# Designing a minibinder against a bacterial glyoxylase

A protein surface built mostly from loops poses an awkward chemical problem. Greasy side chains lie beside charges and exposed backbone groups, and a binder must cover the former without stripping water from the latter and leaving them unpaired. This was the situation for a 76-residue minibinder aimed at a bacterial glyoxylase of beta-lactamase superfamily II. All structures and binding effects described here were computed, and none was measured.

Target sequence: MILEHYVVGMLQTNCYLVADEETRQAVVIDPGGDAERIAGRIRQLGLDLVGILNTHGHFDHVMDAWTLKEELGGLIFLHPKDEPLLSDHKVGLGALFASLAKSPRGKVDEWLEEGEELTFGSIRMTVLETPGHTPGHVAFHLPDAGVLFVGDTLFAGSIGRTDFPGGSYNQLIRSVEEKIFTLDGKTKVFPGHGPQTTVERERRTNPFFN

Starting binder sequence: QDDDDQKQELVQLDENNFVAIVTFRGRTFQFLVEVDENGKPTATLIEGQLPDDYDVEAKYGRDEYGKPFVVVTVSR

Structure prediction before any mutation:
């Protein structure tokens, strides 16, 4: 399995590339910026981009998804409860970034739901609904690889913001406790911002749960 | 570790607005720093949440070449 990490866009979003080495099928998670660099790397590795997966609908995670699809193909995935966020980037701090963020020009190809399995080559992902940062927030779990892409639910030593429209602190706490902290403690956590961590480390030391 | 266990990455958005990515004791915080017309900075958390016993201070200045910069300090 190929796993690469890029820090992209003005808000320094973590974008992840996951690929099957044998089939060369790949997905990109949260292409919030720098589509030309991402596309260049995918071409350099000889990968077939089949999916563009979004943990949630905030512009710093989705902004270059349609540019990337235009360049390389692949299906764009989002949870249906986050569809309104694709056009509503002007609320809260988004007003400052409205001139930098552009409305997506395309449509979502596939709607995510709880417990859905996504497969590409030998790689298996399970969709976990993790609302609280946004209403349609999801995490992507690779149980065989011991990897979890959590977007903006859980960070090293922190949690995602819950004070934007559609956010809920109590919902985010429940999502982490029920969907993330119940996983194997050695599971590697790849957040939407900042450094990677583990389920066990955050369960033990994260001040929002201890 | 010492009290200087803070790192900052700074992205300037325009003349008066910055994103500061601050790592303090293994915790990452992302701030929007807005500088008003009098040069007073205000830091607002963009990503993550700040535990209640943490404090945030922002300072605005210019380097030896006149380039604007901000420093966000997180402390307990």

The starting design could not be placed on the target with confidence. Each variant was built on the best design so far and compared with it.

## 1. L45P+P51L

The predicted affinity of L45P+P51L declined from that of the starting design, and neither substitution was kept. Without a reliable pose for either design, contacts could not explain why. Proline lacks a backbone NH and may have disturbed the binder's fourth strand, while P51L removed a constraint from a loop.

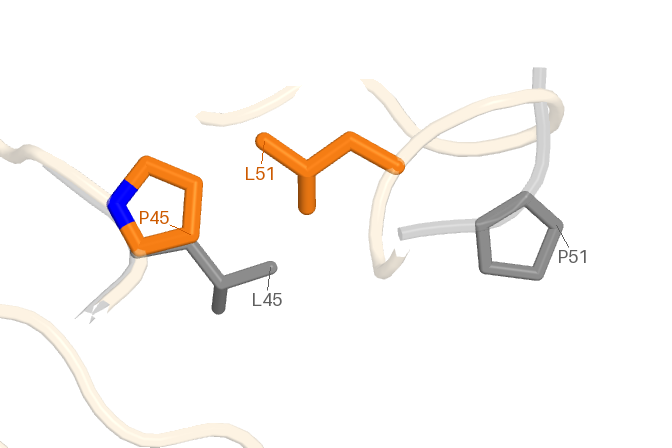
L45P+P51L, with the old binder laid onto the new pose and no target residue near enough to draw; close-ups show old side chains in gray, new ones in orange and target residues in blue. These views use one predicted model apiece and draw its polar contacts as dashes; the description keeps to bonds found in a majority of the models.

## 2. R27Y

Computed against the starting design, R27Y was positive for binding and was carried forward. The binder now had a credible pose, with Y27 in its third strand resting on target A156 and G157. Such small residues leave the backbone exposed, and a flat, neutral ring probably lay against it more comfortably than a flexible, charged arginine.

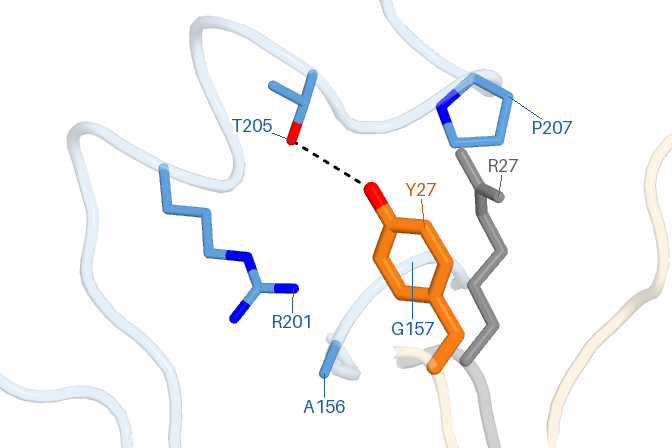
R27Y beside target A156, G157, R201, T205 and P207.

## 3. Q49D+V71A

With Q49D+V71A, predicted binding weakened sharply, the pose became unreliable, and the pair was dropped. Binder Q49, in a loop, had hydrogen-bonded with target S158, I159, G160 and T162 and lain against I159 and F208. Aspartate is shorter and its side chain cannot donate a hydrogen bond, making it the likelier cause. V71 had no consistent target contact, but shrinking it could have loosened the fold.

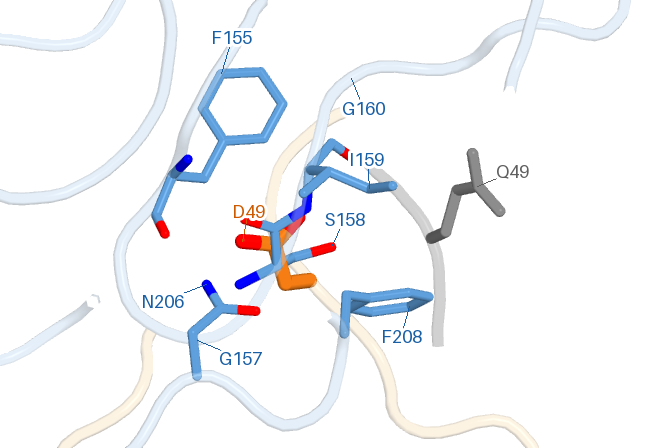
Q49D laid onto the earlier design's pose, near target F155, G157 to G160, N206 and F208.

## 4. Y27H+L32P+L50V

Predicted affinity for Y27H+L32P+L50V fell far below the best design so far, with no dependable pose, and all were discarded. In the binder, Y27 had covered target A156 and G157, L32 had met F97, and L50 had grazed F208. Proline in the third strand was an obvious suspect, although the effects could not be separated.

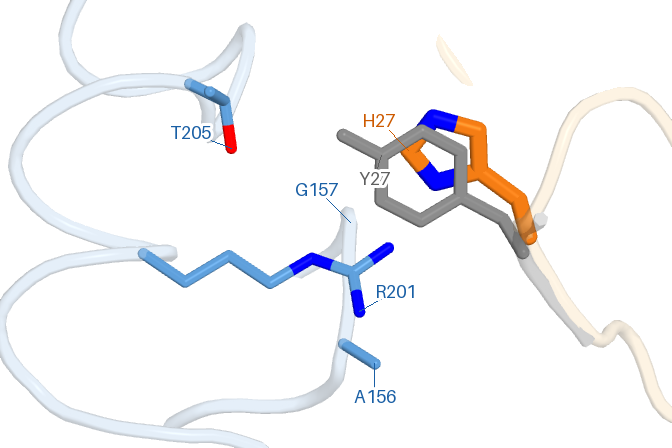
Y27H laid onto the earlier design's pose, near target A156, G157, R201 and T205.

## 5. V19N+T28W+I46Y

Computed binding for V19N+T28W+I46Y was essentially flat, so the best design so far stood. Binder V19 had only brushed target M10, whereas N19 hydrogen-bonded to its backbone and to Q12. W28 extended a faint contact with target P195 across F155, H193 and G194. Y46 kept isoleucine's contact with target L11, reached L93, and hydrogen-bonded to D60 and R161. The richer interface brought no net gain, perhaps because burying polar groups cost as much as the new bonds returned.

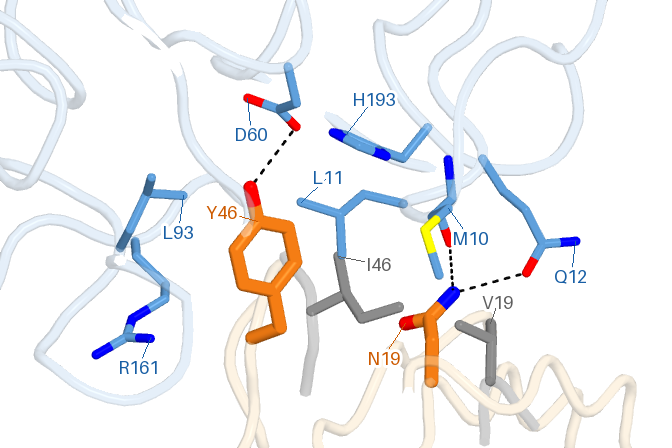
I46Y and V19N among target M10, L11, Q12, D60, L93, R161 and H193.

## 6. I21L

With I21L, predicted binding held steady, and the substitution was not adopted. Both isomers, in the binder's second strand, only skimmed target Q12, so side-chain branching probably mattered little here. A new contact between binder V11 and target Q12 made no evident difference.

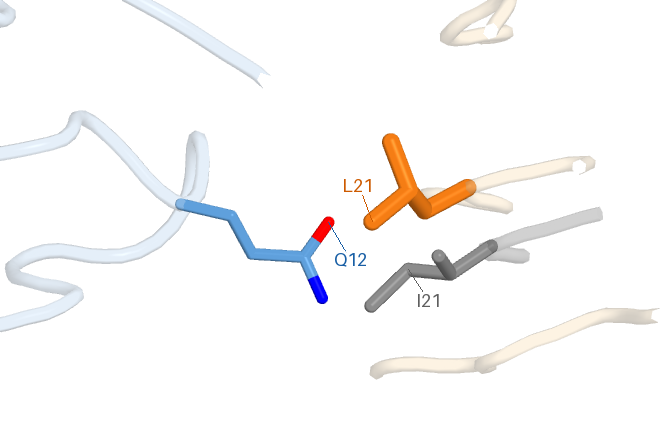
I21L beside target Q12.

## 7. T28N+L32I+Q49E

T28N+L32I+Q49E showed a steep decline in predicted affinity, lost its reliable pose, and was set aside. Binder T28 had lightly touched target P195, and L32 had rested on F97. Glutamate preserved the length of binder Q49 but replaced its amide with a charge, removing a donor suited to the target loop around G160. That reading also fitted Q49D, though neither substitution was tested alone.

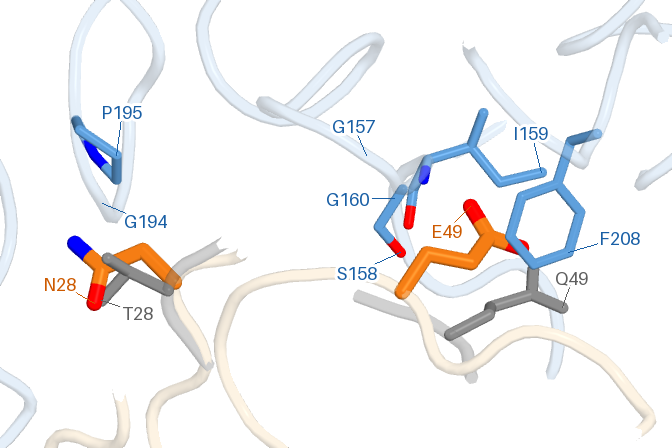
Q49E and T28N laid onto the earlier design's pose, near target G157 to G160, G194, P195 and F208.

## 8. L32F+K67E

Against the best design so far, L32F+K67E was strongly positive for computed binding, and both substitutions were kept. Binder L32 had reached only target F97, but phenylalanine engaged M10, L11, F97 and L100. Its broad ring plausibly filled this hydrophobic patch better. Position 67 had no lasting target contact before or after, although its charge reversal may have contributed.

The pose also shifted. Binder L13 and N17 met target Q12 and M10, respectively, Y27 moved from target A156 and G157 to P207, and Q49 lost its backbone hydrogen bond to target S158.

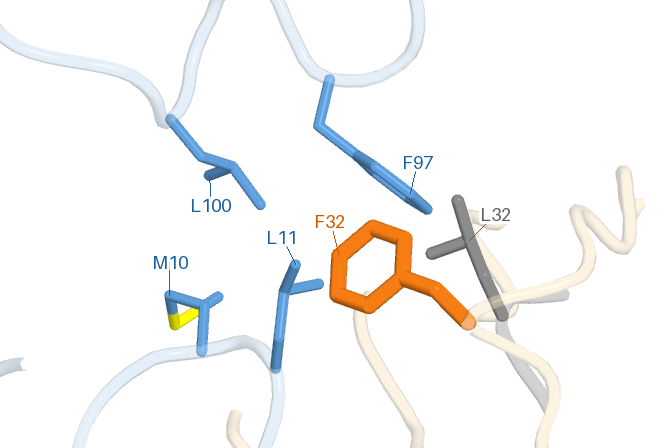
L32F among target M10, L11, F97 and L100.

## 9. N17M+F32V

With N17M+F32V, modelled binding weakened greatly, and neither was retained. Binder V32 touched only target L96, giving up the patch that phenylalanine had covered, while M17 also met L96 in place of M10. Binder Y27 slid from target P207 and F208 to G157. Valine was probably too small to hold the earlier arrangement, though N17M may have shared the blame.

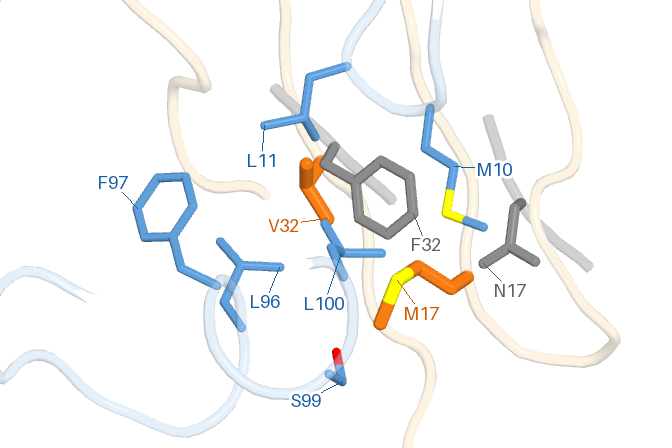
F32V and N17M near target M10, L11, L96, F97, S99 and L100.

## 10. Q8M

The predicted affinity of Q8M showed no real departure from the best design so far, and glutamine stayed. Neither side chain, in the binder's first strand, made sustained contact with the target, so the added hydrophobicity presumably had nothing to act on.

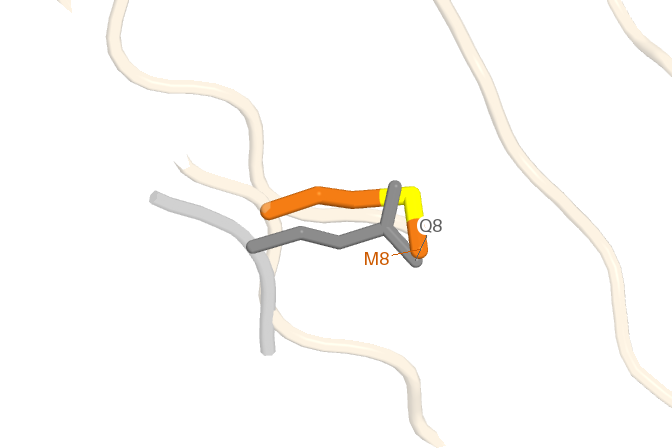
Q8M, with no target residue close enough to draw.

## 11. G48L

The computed outcome of G48L was strongly negative, and glycine remained. This binder loop residue had sat lightly against target F155, S158, I159 and R161. Leucine pressed on F155, but binder L13, N17 and Y27 lost their respective contacts with target Q12, M10 and F208. New contacts elsewhere did not compensate. Glycine probably allowed a close approach, or a backbone turn, that leucine could not.

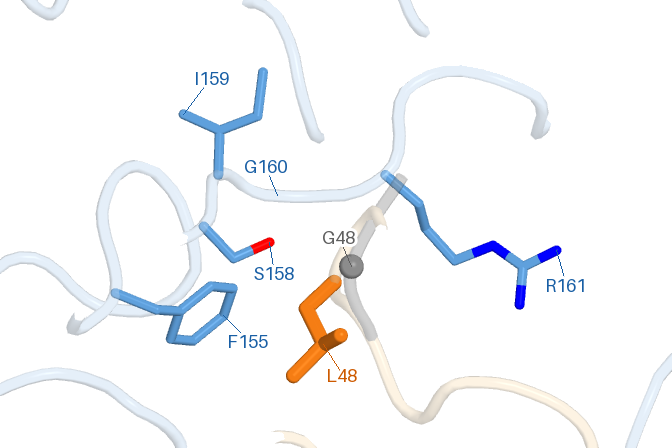
G48L beside target F155, S158, I159, G160 and R161.

## 12. V19A+Y27V+R76Q

With V19A+Y27V+R76Q, predicted binding improved, and all were carried forward. Binder V27 kept tyrosine's contacts with target P207 and F208, suggesting that a compact hydrophobic group sufficed in this pose. A19 made weaker contact with target Q12 than valine had, and position 76 had no persistent contact either way. Binder Q30 even lost a hydrogen bond to target H193. The contacts did not explain the gain, and no substitution could be credited individually.

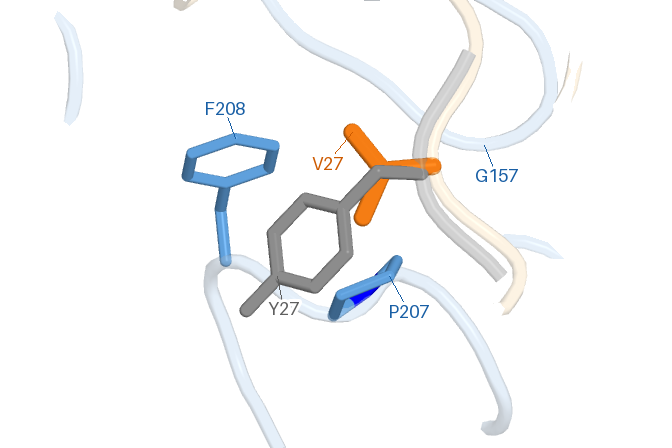
Y27V beside target G157, P207 and F208.

## 13. A19R+L45I

Predicted affinity for A19R+L45I dropped far below the best design so far, and the pair was discarded. Binder R19 leaned on target Q12 and hydrogen-bonded to the M10 backbone. I45 preserved leucine's packing and backbone hydrogen bond with target R161. However, the pose shifted, separating binder L13, N17 and V27 from target Q12, M10 and P207. The long arginine may have displaced the binder, with new contacts failing to make up the loss.

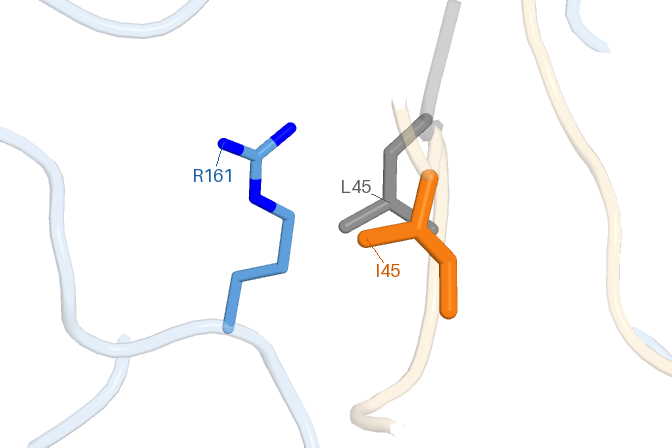
L45I beside target R161.

## 14. A19S+F32W

Computed binding for A19S+F32W was far poorer, so neither was kept. Serine, like alanine, scarcely reached target Q12. Binder W32 retained target L11, F97 and L100 but lost M10. Binder E47 also lost its hydrogen bond to target H133, while Q30 regained one to H193. Tryptophan may have been too bulky for the patch, although its effect was not isolated.

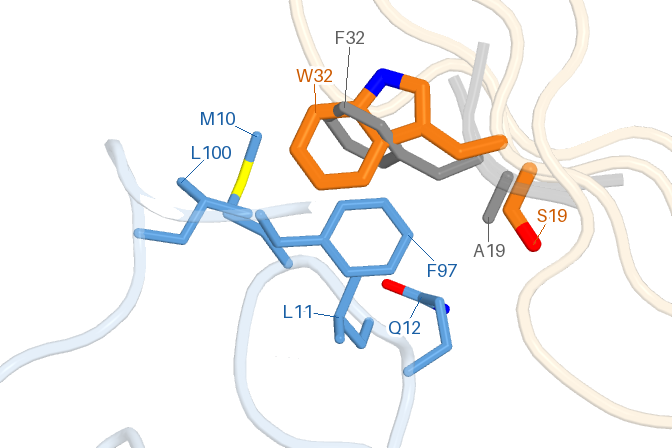
F32W and A19S near target M10, L11, Q12, F97 and L100.

## 15. Q30L

With Q30L, predicted binding weakened severely, and glutamine was retained. Binder Q30, in the third strand, had lain against target H193. Leucine met L11 instead, and binder T28 lost its hydrogen bond to the target A156 backbone. A nonpolar side chain may have suited this polar part of the site poorly.

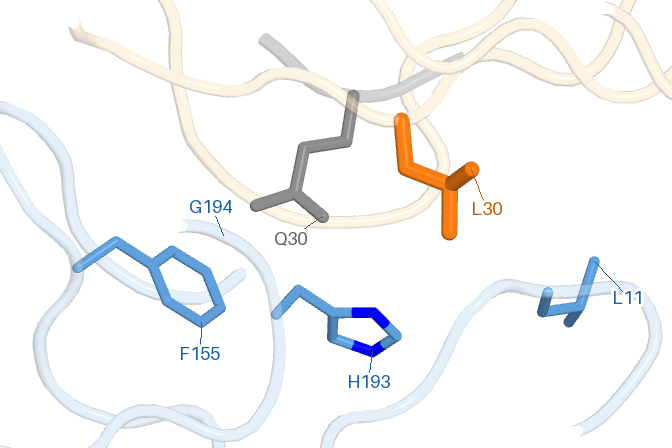
Q30L near target L11, F155, H193 and G194.

## 16. Q30I

Q30I brought a large decline in predicted affinity and was not kept. Isoleucine still touched target H193, but the pose shifted. Binder L13 moved from target Q12 to F97 and L100, while N17 and V27 left target M10 and P207. Together with Q30L, this suggested that glutamine's polarity or unbranched shape mattered more than contact with H193 alone.

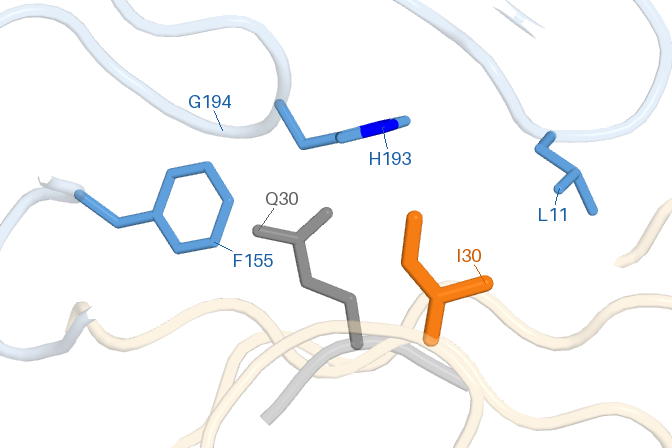
Q30I near target L11, F155, H193 and G194.

## What this target wants from a binder

The best design overall was variant 12, carrying V19A+R27V+L32F+K67E+R76Q relative to the start. It had a confidently modelled interface and far better predicted binding.

Final binder sequence: QDDDDQKQELVQLDENNFAAIVTFRGVTFQFFVEVDENGKPTATLIEGQLPDDYDVEAKYGRDEYGEPFVVVTVSQ

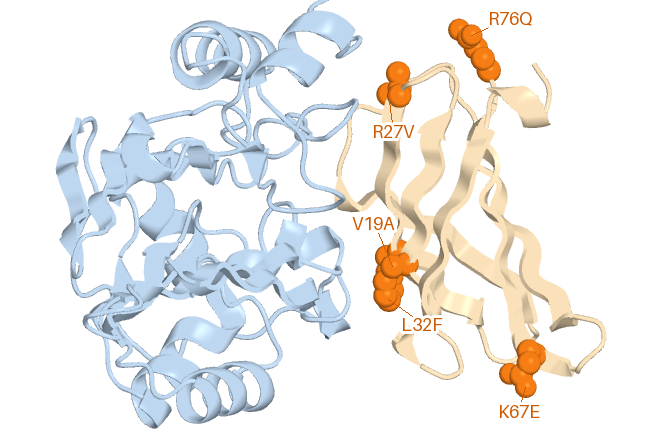
The whole final complex, with the target in pale blue, the binder in pale orange and side chains that differ from the start as orange spheres.

The predictions favored phenylalanine at binder position 32, against target M10, L11, F97 and L100, with L13, N17, T44 and I46 covering neighboring surface. At binder position 27, an uncharged side chain able to pack on target P207 and F208 was favored, and valine was enough.

The polar interface relied on binder T28 hydrogen-bonding along target A156 to S158, L45 bonding through its backbone to target R161, and E47 reaching target H133 and R161 despite the like charge of nearby D152. Glutamine was favored at binder position 30, beside target H193, and at 49, where it bonded to target G160 and T162 and lay against I159, Y169 and F208. Binder position 48 appeared to need glycine's small size or flexibility.

The clearest things to avoid were leucine at binder position 48 and branched hydrophobic residues at 30. Evidence from combined substitutions also argued against acids at 49, proline in the strands, and side chains smaller or larger than phenylalanine at 32. Throughout, added contacts alone were a poor guide to predicted binding.